Student: A histidine on a target loop meets two of this nanobody's binding loops at once. The target is an elongation factor Tu-type domain-containing protein.

Its sequence is: MVRILGRKRHKGEIIASRYPVGKFRVEKVLKVAFREVLVGEVLEGIIYPGYKLKGSSVGVIRAIEREHRKVDFAVAGDKVAIMMESPTKAEEGQILEVYQS

The nanobody starts as: QVQLQESGGGLVQAGGSLRLSCAASGRTFSTLAMGWYRQAPGKEREFVATIFVDGGTKYADSVKGRFTISRDNAKNTVYLQMNSLKPEDTAVYYCAATRFDLPLVAHQEKLYDYWGQGTQVTVSS

The predicted pose of the binder on its target:
Amino acid sequence: MVRILGRKRHKGEIIASRYPVGKFRVEKVLKVAFREVLVGEVLEGIIYPGYKLKGSSVGVIRAIEREHRKVDFAVAGDKVAIMMESPTKAEEGQILEVYQS
Amino acid sequence: QVQLQESGGGLVQAGGSLRLSCAASGRTFSTLAMGWYRQAPGKEREFVATIFVDGGTKYADSVKGRFTISRDNAKNTVYLQMNSLKPEDTAVYYCAATRFDLPLVAHQEKLYDYWGQGTQVTVSS
């Protein structure tokens, strides 16, 4: 359920794509301004804001921080903080599949 | 695989200055973000400052303008220069390190995996 100025969303986020486009290893699960922030490493693929991470819940990526900057994408090998628009409910140590849609 | 050892704590009068050092051993120091935390008796440990790999810095509001964090990669050492000390600065000061060079979350204790044993700073009025 997502609230926007008193409105309720009926459904959670879904995965529309048939195949993942990447993998992300979660090393820390933090919060910033009440949003889930996942700290870890991109293992495979390229990730962008708007992509989805499949944890216990499907989360939508709001923003990515790398090397002191908000960035437009991250690639395999990058150590990043990922701010989630919707939570994944991931646990530390999990490898999450990344989906474009 | 990183060991941290603080030094330079002690007793100082209000208005005085003190410089803390933190020597790091183990993996490559130059790839770590380094920070200082402090814990006063009966209080939670709180963020003081972080210095990032590129030398950029972040400070808690309560210490801005009075404390300066710096690093010397050749000596694998991070420093905290504390000026204009107040009784409220009395605490055990801890050095901490993380391999996640990320300002967005640098104030969060959970980011730091490596910790020293602490050094006592006491500021008398």

How do they fit together?

Tutor: All the structures and binding effects here come from computation, and none is measured at the bench. Numbering runs sequentially along each chain, without an antibody scheme. Your histidine is target H68, touched by binder F52 and D54 in CDR2 and by D101 and P103 in CDR3. Much of CDR3 lies across the target's strands, where nonpolar L30, V32, V37, V39, A81 and M83 sit among charged residues such as E27, K28, E65 and K79.

Student: Round one changes the binder's CDR3 with Q108→Y. What happens?

Tutor: Computed binding stays about level. The glutamine rests on target L30 and hydrogen-bonds to the backbone of K31. Tyrosine keeps L30 and exchanges that bond for contact with V32, perhaps an even trade. The starting design stays.

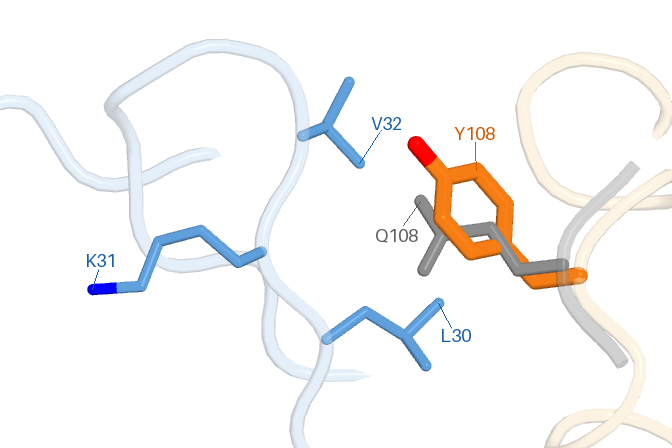
Q108→Y beside target L30, K31 and V32, with the old side chain in gray, the new one in orange and target residues in blue. Only one of the repeated predictions is pictured each time, with dashes for its possible hydrogen bonds; only those that persist from model to model count as bonds in the text.

Student: What about R99→K, also in CDR3?

Tutor: It is predicted to stabilize the complex. Both side chains form a salt bridge with target E27, but arginine also brings its positive charge close to target K79. Lysine avoids that close approach, which probably eases repulsion. K99 joins the best design so far.

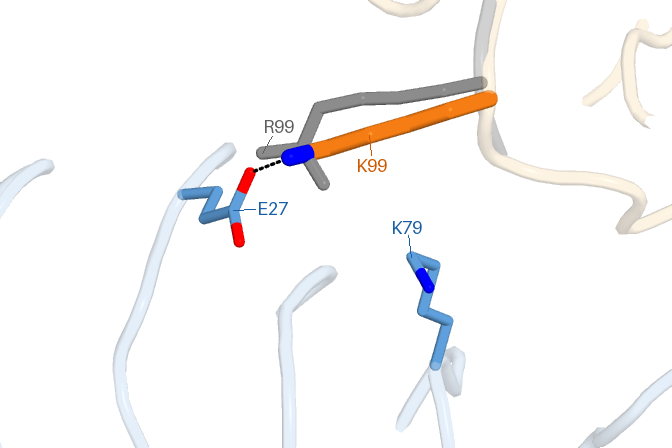
R99→K with target E27 and K79.

Student: And H107→N, further along that loop?

Tutor: This is a better predicted binder, so N107 is carried forward with K99. Neither histidine nor asparagine touches the target consistently, and the contacts leave the gain unexplained.

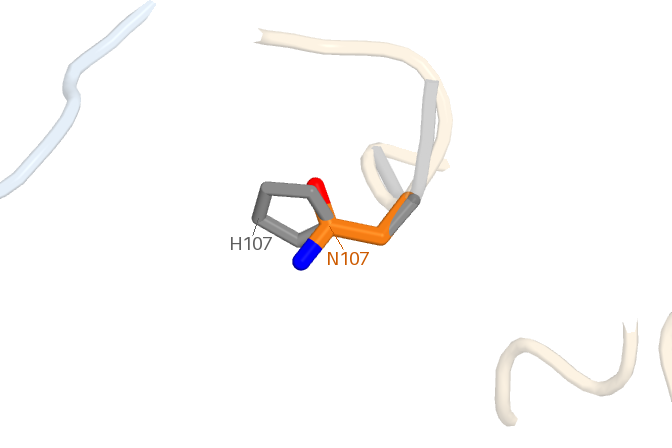
H107→N, with no target residue near enough to show.

Student: How does L111→R in CDR3 fare?

Tutor: Computed binding goes down sharply, and leucine stays. It lies against target V39, whereas arginine leans on K28 instead. Binder Q108 also loses its hydrogen bond to the target's K31 backbone. The likely cost is replacing a nonpolar partner for V39 with a charged side chain.

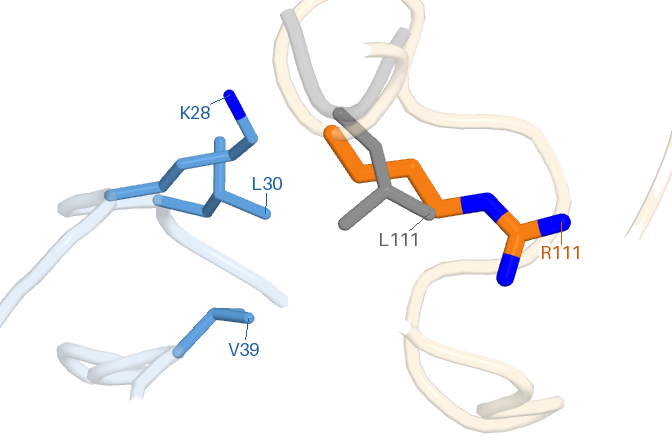
L111→R with target K28, L30 and V39.

Student: What does P103→A do in the middle of CDR3?

Tutor: It is expected to enhance affinity greatly. Alanine keeps proline's contact with target H68 and adds a backbone hydrogen bond to E65. Proline has no amide hydrogen to donate, so replacing it plausibly allows that bond and lets the loop settle. Elsewhere, binder D54 gains a salt bridge with target R69, while binder D101 and L104 reach target E67 and V37, respectively. The best design so far now carries R99→K/P103→A/H107→N.

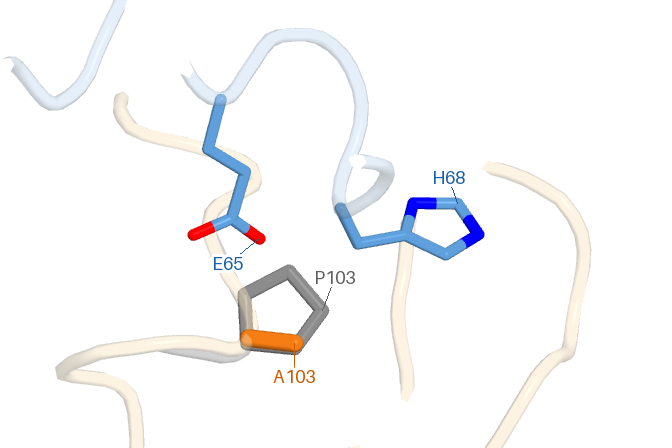
P103→A with target E65 and H68.

Student: What comes of V105→L nearby?

Tutor: That makes a poorer predicted binder, so valine is retained. Valine touches target L30, and leucine reaches V37 as well, but binder Q108 loses its bond to the target's K31 backbone. The extra bulk may disturb neighbouring parts of the loop.

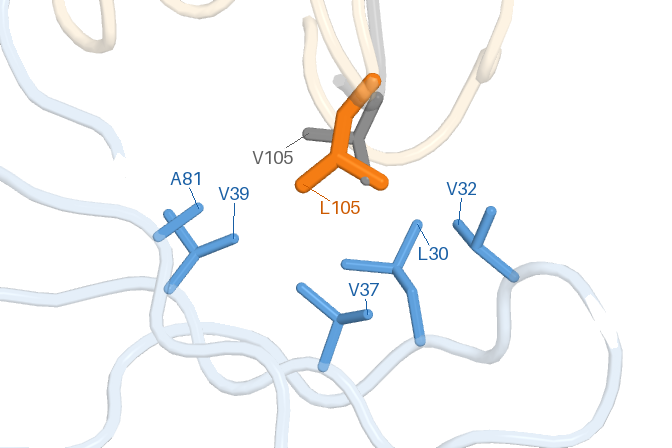
V105→L among target L30, V32, V37, V39 and A81.

Student: Round seven is A103→H. How does it compare?

Tutor: Predicted affinity is essentially unchanged, and A103 stays. Histidine makes the same backbone hydrogen bond to target E65 and also rests against H68. That suggests the earlier gain comes from freeing the backbone of proline, with the side chain itself mattering less.

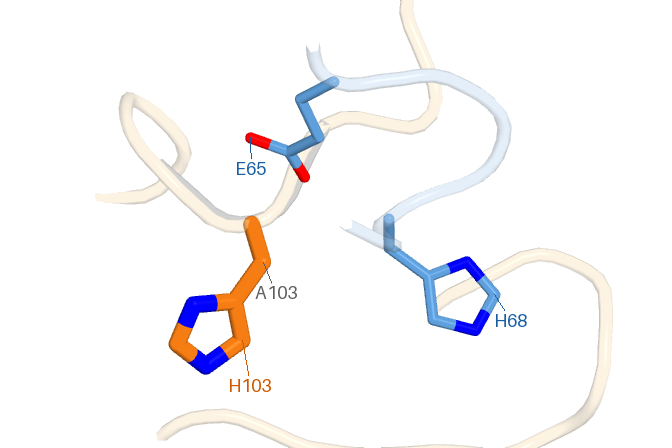
A103→H with target E65 and H68.

Student: And its neighbour, with L102→K?

Tutor: The mutation is predicted to destabilize the complex severely and is dropped. Leucine nestles among target V39, E65, V80 and A81. Lysine keeps V80 and A81 and bonds to the backbone of K79, but leaves V39 and E65, and binder K99 loses its salt bridge with target E27. A hydrogen bond probably cannot repay the cost of pulling a charge out of water into this largely nonpolar spot.

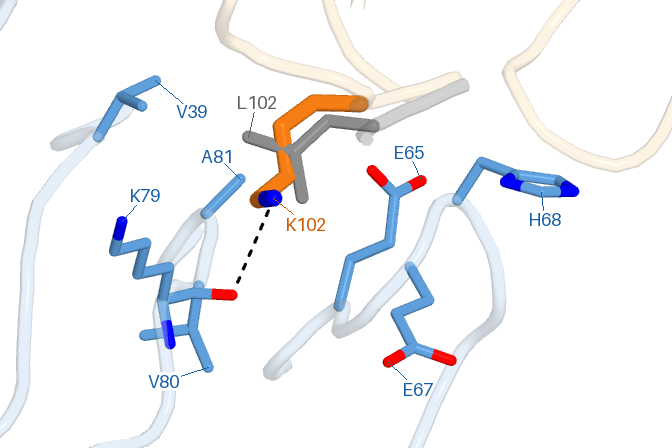
L102→K with nearby target residues, including V39, K79, V80 and A81.

Student: Over in CDR2, what is the effect of D54→R?

Tutor: It is expected to reduce affinity, so aspartate remains. In the best design so far, D54 lies against target H68, hydrogen-bonds to it and pairs with R69. Arginine gives all that up and only grazes E67, while binder D101 also loses a hydrogen bond to H68. A positive side chain is presumably a poor neighbour for target R69.

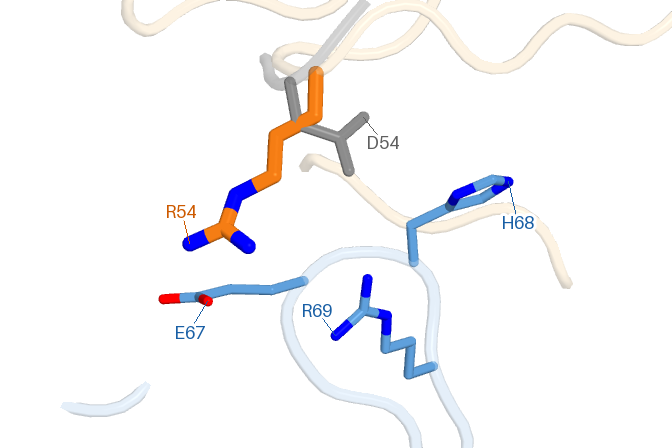
D54→R with target E67, H68 and R69.

Student: What about T31→R in CDR1?

Tutor: Computed binding holds steady, and the mutation is not kept. Neither side chain makes lasting contact with the target, so the added charge seems to have nothing to act on.

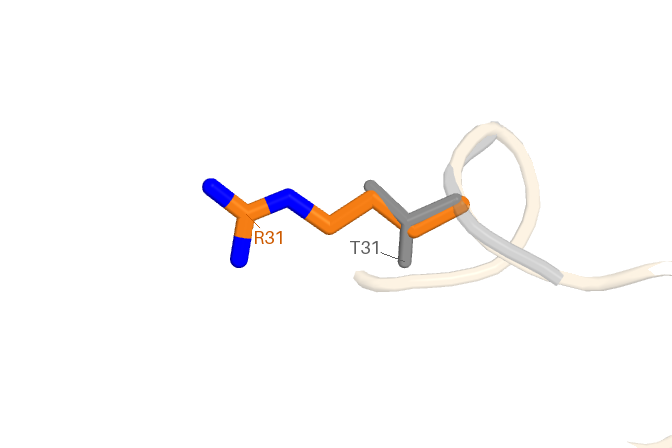
T31→R, with no target residue close enough to appear.

Student: Back in CDR3, how does D101→S turn out?

Tutor: It gives a comparable predicted binder, and D101 stays. Aspartate touches target E67 and bonds to H68 both backbone to backbone and through its side chain. Serine preserves only the backbone bond, which suggests that the aspartate side chain adds little on balance.

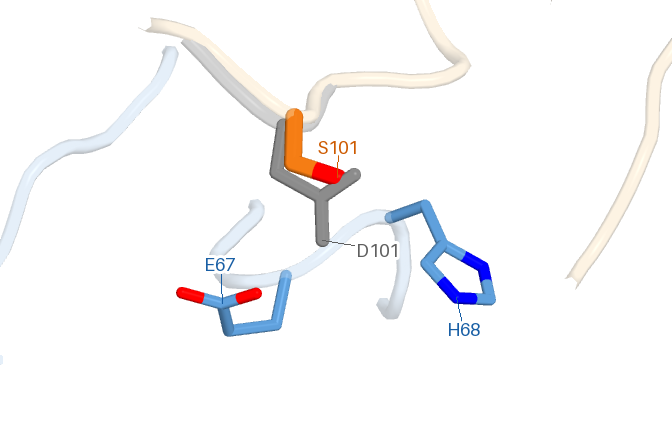
D101→S with target E67 and H68.

Student: What follows from F100→G?

Tutor: Computed binding goes down steeply, so phenylalanine is kept. Its ring spreads across target E27, K28, V39, G40 and K79, whereas glycine has no side chain and holds no stable contact. Binder K99 also loses target E27 and K79, and binder L111 loses V39. The ring appears both to cover this surface and to position its neighbours.

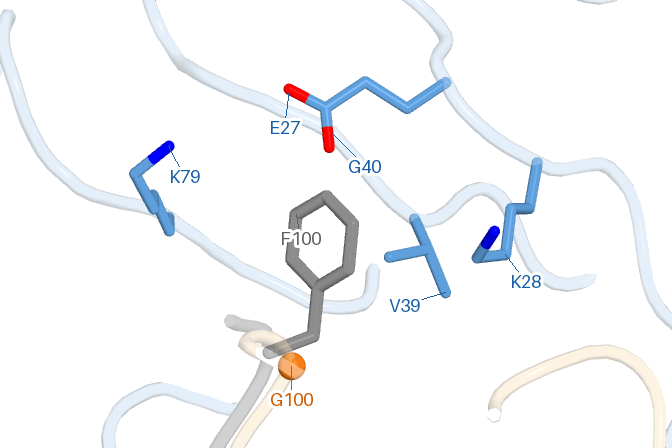
F100→G with target E27, K28, V39, G40 and K79.

Student: Round thirteen brings L111→E. What is the result?

Tutor: A far poorer predicted binder, which is set aside. Glutamate abandons leucine's contact with target V39 and merely brushes K31. The nanobody shifts on the target, and binder D54 and K99 lose their salt bridges. Since either charge does badly here, the position probably needs nonpolar character.

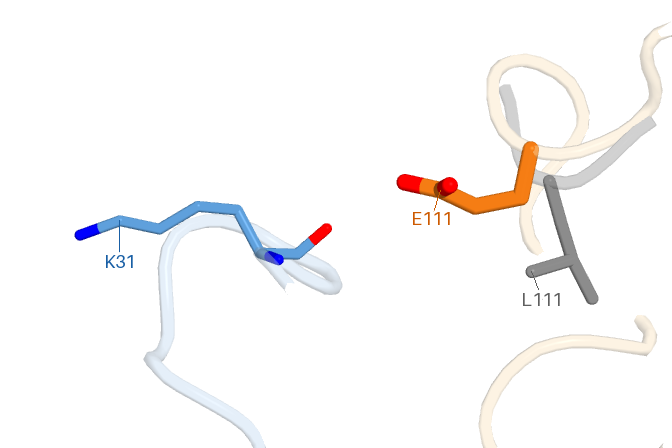
L111→E near target K31, with the previous binder overlaid on the new pose.

Student: How about L102→V?

Tutor: Expected affinity hardly moves, and leucine stays. The shorter valine still touches target E65 and A81 but no longer reaches V39 or V80. Meanwhile, binder D101 gains a backbone-to-backbone hydrogen bond with target E67, which may compensate. A smaller aliphatic side chain seems acceptable here.

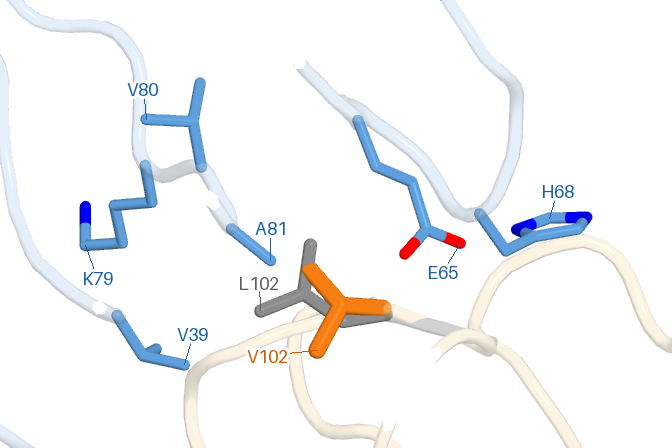
L102→V with nearby target residues, including V39, E65, V80 and A81.

Student: And V105→Y?

Tutor: It is predicted to destabilize the complex and is not adopted. Where valine meets only target L30, tyrosine also covers V32, V37, A81 and M83. However, binder L104 loses its hold on V32, V37 and M83, so the ring seems to take over surface that its neighbour already covers. As with leucine at 105, more bulk comes at a cost elsewhere in the loop.

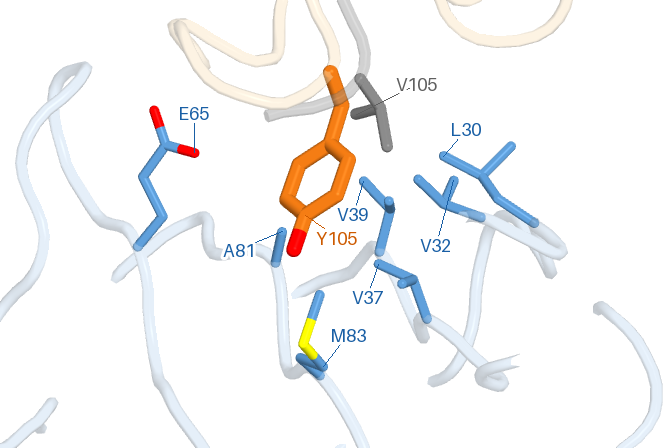
V105→Y with nearby target residues, including L30, V32, V37, A81 and M83.

Student: What does the prediction say for L102→H?

Tutor: This mutation is expected to reduce affinity substantially, so L102 remains. Histidine keeps leucine's contacts with target V39, V80 and A81 but loses E65. Binder F100 also slips off target G40 and K79, and binder K99 off K79. A rigid, polar ring probably fits poorly where leucine or valine will do and, like lysine, unsettles the adjacent residues.

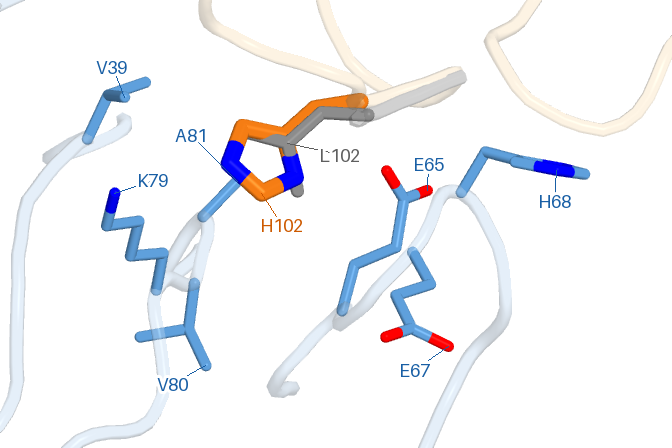
L102→H with nearby target residues, including V39, E65, K79, V80 and A81.

Student: How does K110→P, also in CDR3, compare?

Tutor: The complex is predicted to be about as stable as before, and lysine is retained. Proline preserves the backbone hydrogen bond to target K28 and the contact with L30. It gives up the bond to the backbone of V29 and the salt bridge with E92. Those may be worth little in competition with water, or proline's stiffness may offset their loss.

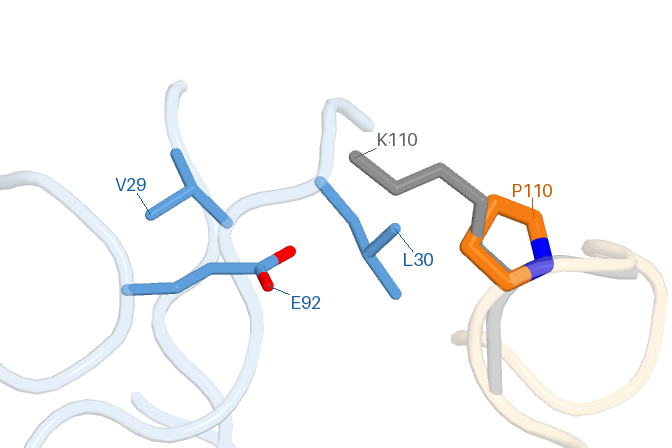
K110→P with target V29, L30 and E92.

Student: What happens with F100→L?

Tutor: Computed binding goes down a long way, and F100 stays. Leucine touches target K28 and L30, leaving the ring's other partners, E27, V39, G40 and K79. The nanobody changes position, and the salt bridges of binder D54 and K99 break. Taken with glycine, this suggests that the site needs a broad, flat side chain, and that being nonpolar is not enough.

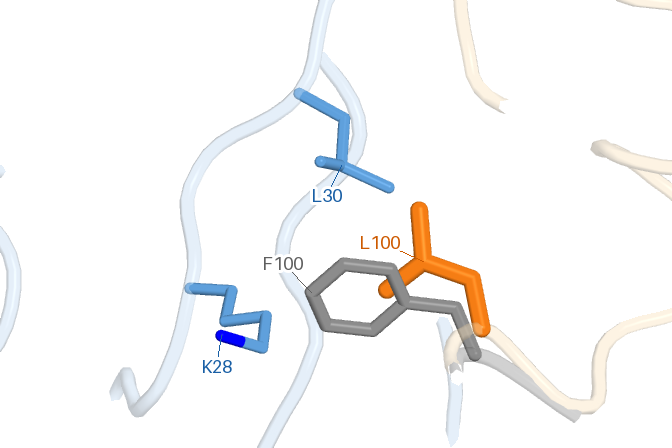
F100→L near target K28 and L30, with the previous binder overlaid on the new pose.

Student: Which design comes out best overall?

Tutor: The one carrying R99→K/P103→A/H107→N. It is a far better predicted binder than the starting nanobody, and its interface is modelled with confidence.

Its sequence is: QVQLQESGGGLVQAGGSLRLSCAASGRTFSTLAMGWYRQAPGKEREFVATIFVDGGTKYADSVKGRFTISRDNAKNTVYLQMNSLKPEDTAVYYCAATKFDLALVANQEKLYDYWGQGTQVTVSS

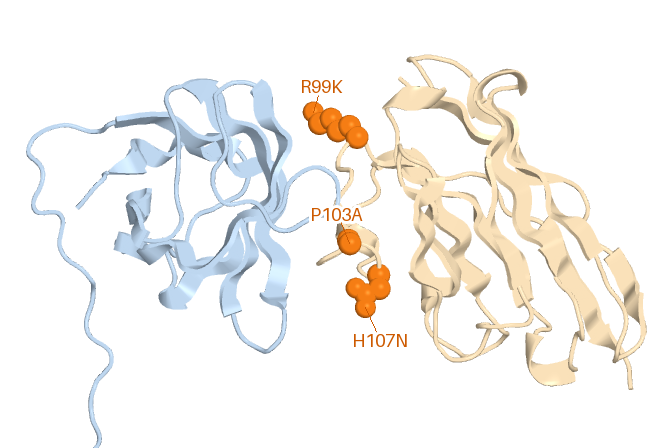
The whole final complex, with the target in pale blue, the binder in pale orange and the side chains from R99→K/P103→A/H107→N as orange spheres.

Student: So what does this target want from a binder?

Tutor: The predictions favor a CDR3 that lays nonpolar side chains around target V39. That means a phenylalanine ring at binder position 100, an aliphatic leucine or valine at 102, and leucine at 111. They also favor a compact valine at 105, apparently leaving binder L104 room to cover target V32, V37 and M83.

Around that core, they favor a residue at binder 103 whose backbone can bond to target E65, as both alanine and histidine do. Aspartate at binder 54 suits target H68 and R69, and lysine at 99 suits target E27 with K79 nearby. Asparagine is preferred to histidine at 107, for no evident reason at the interface. Binder positions 31, 101, 108 and 110 each tolerate the one substitution tried.

The predictions argue against shrinking binder F100, placing lysine or histidine at 102, or putting either charge at 111. They also disfavor proline at 103, added bulk at 105 and charge reversal at 54. Extra contact alone earns little on this surface, where the favored designs keep the neighbouring residues seated as well.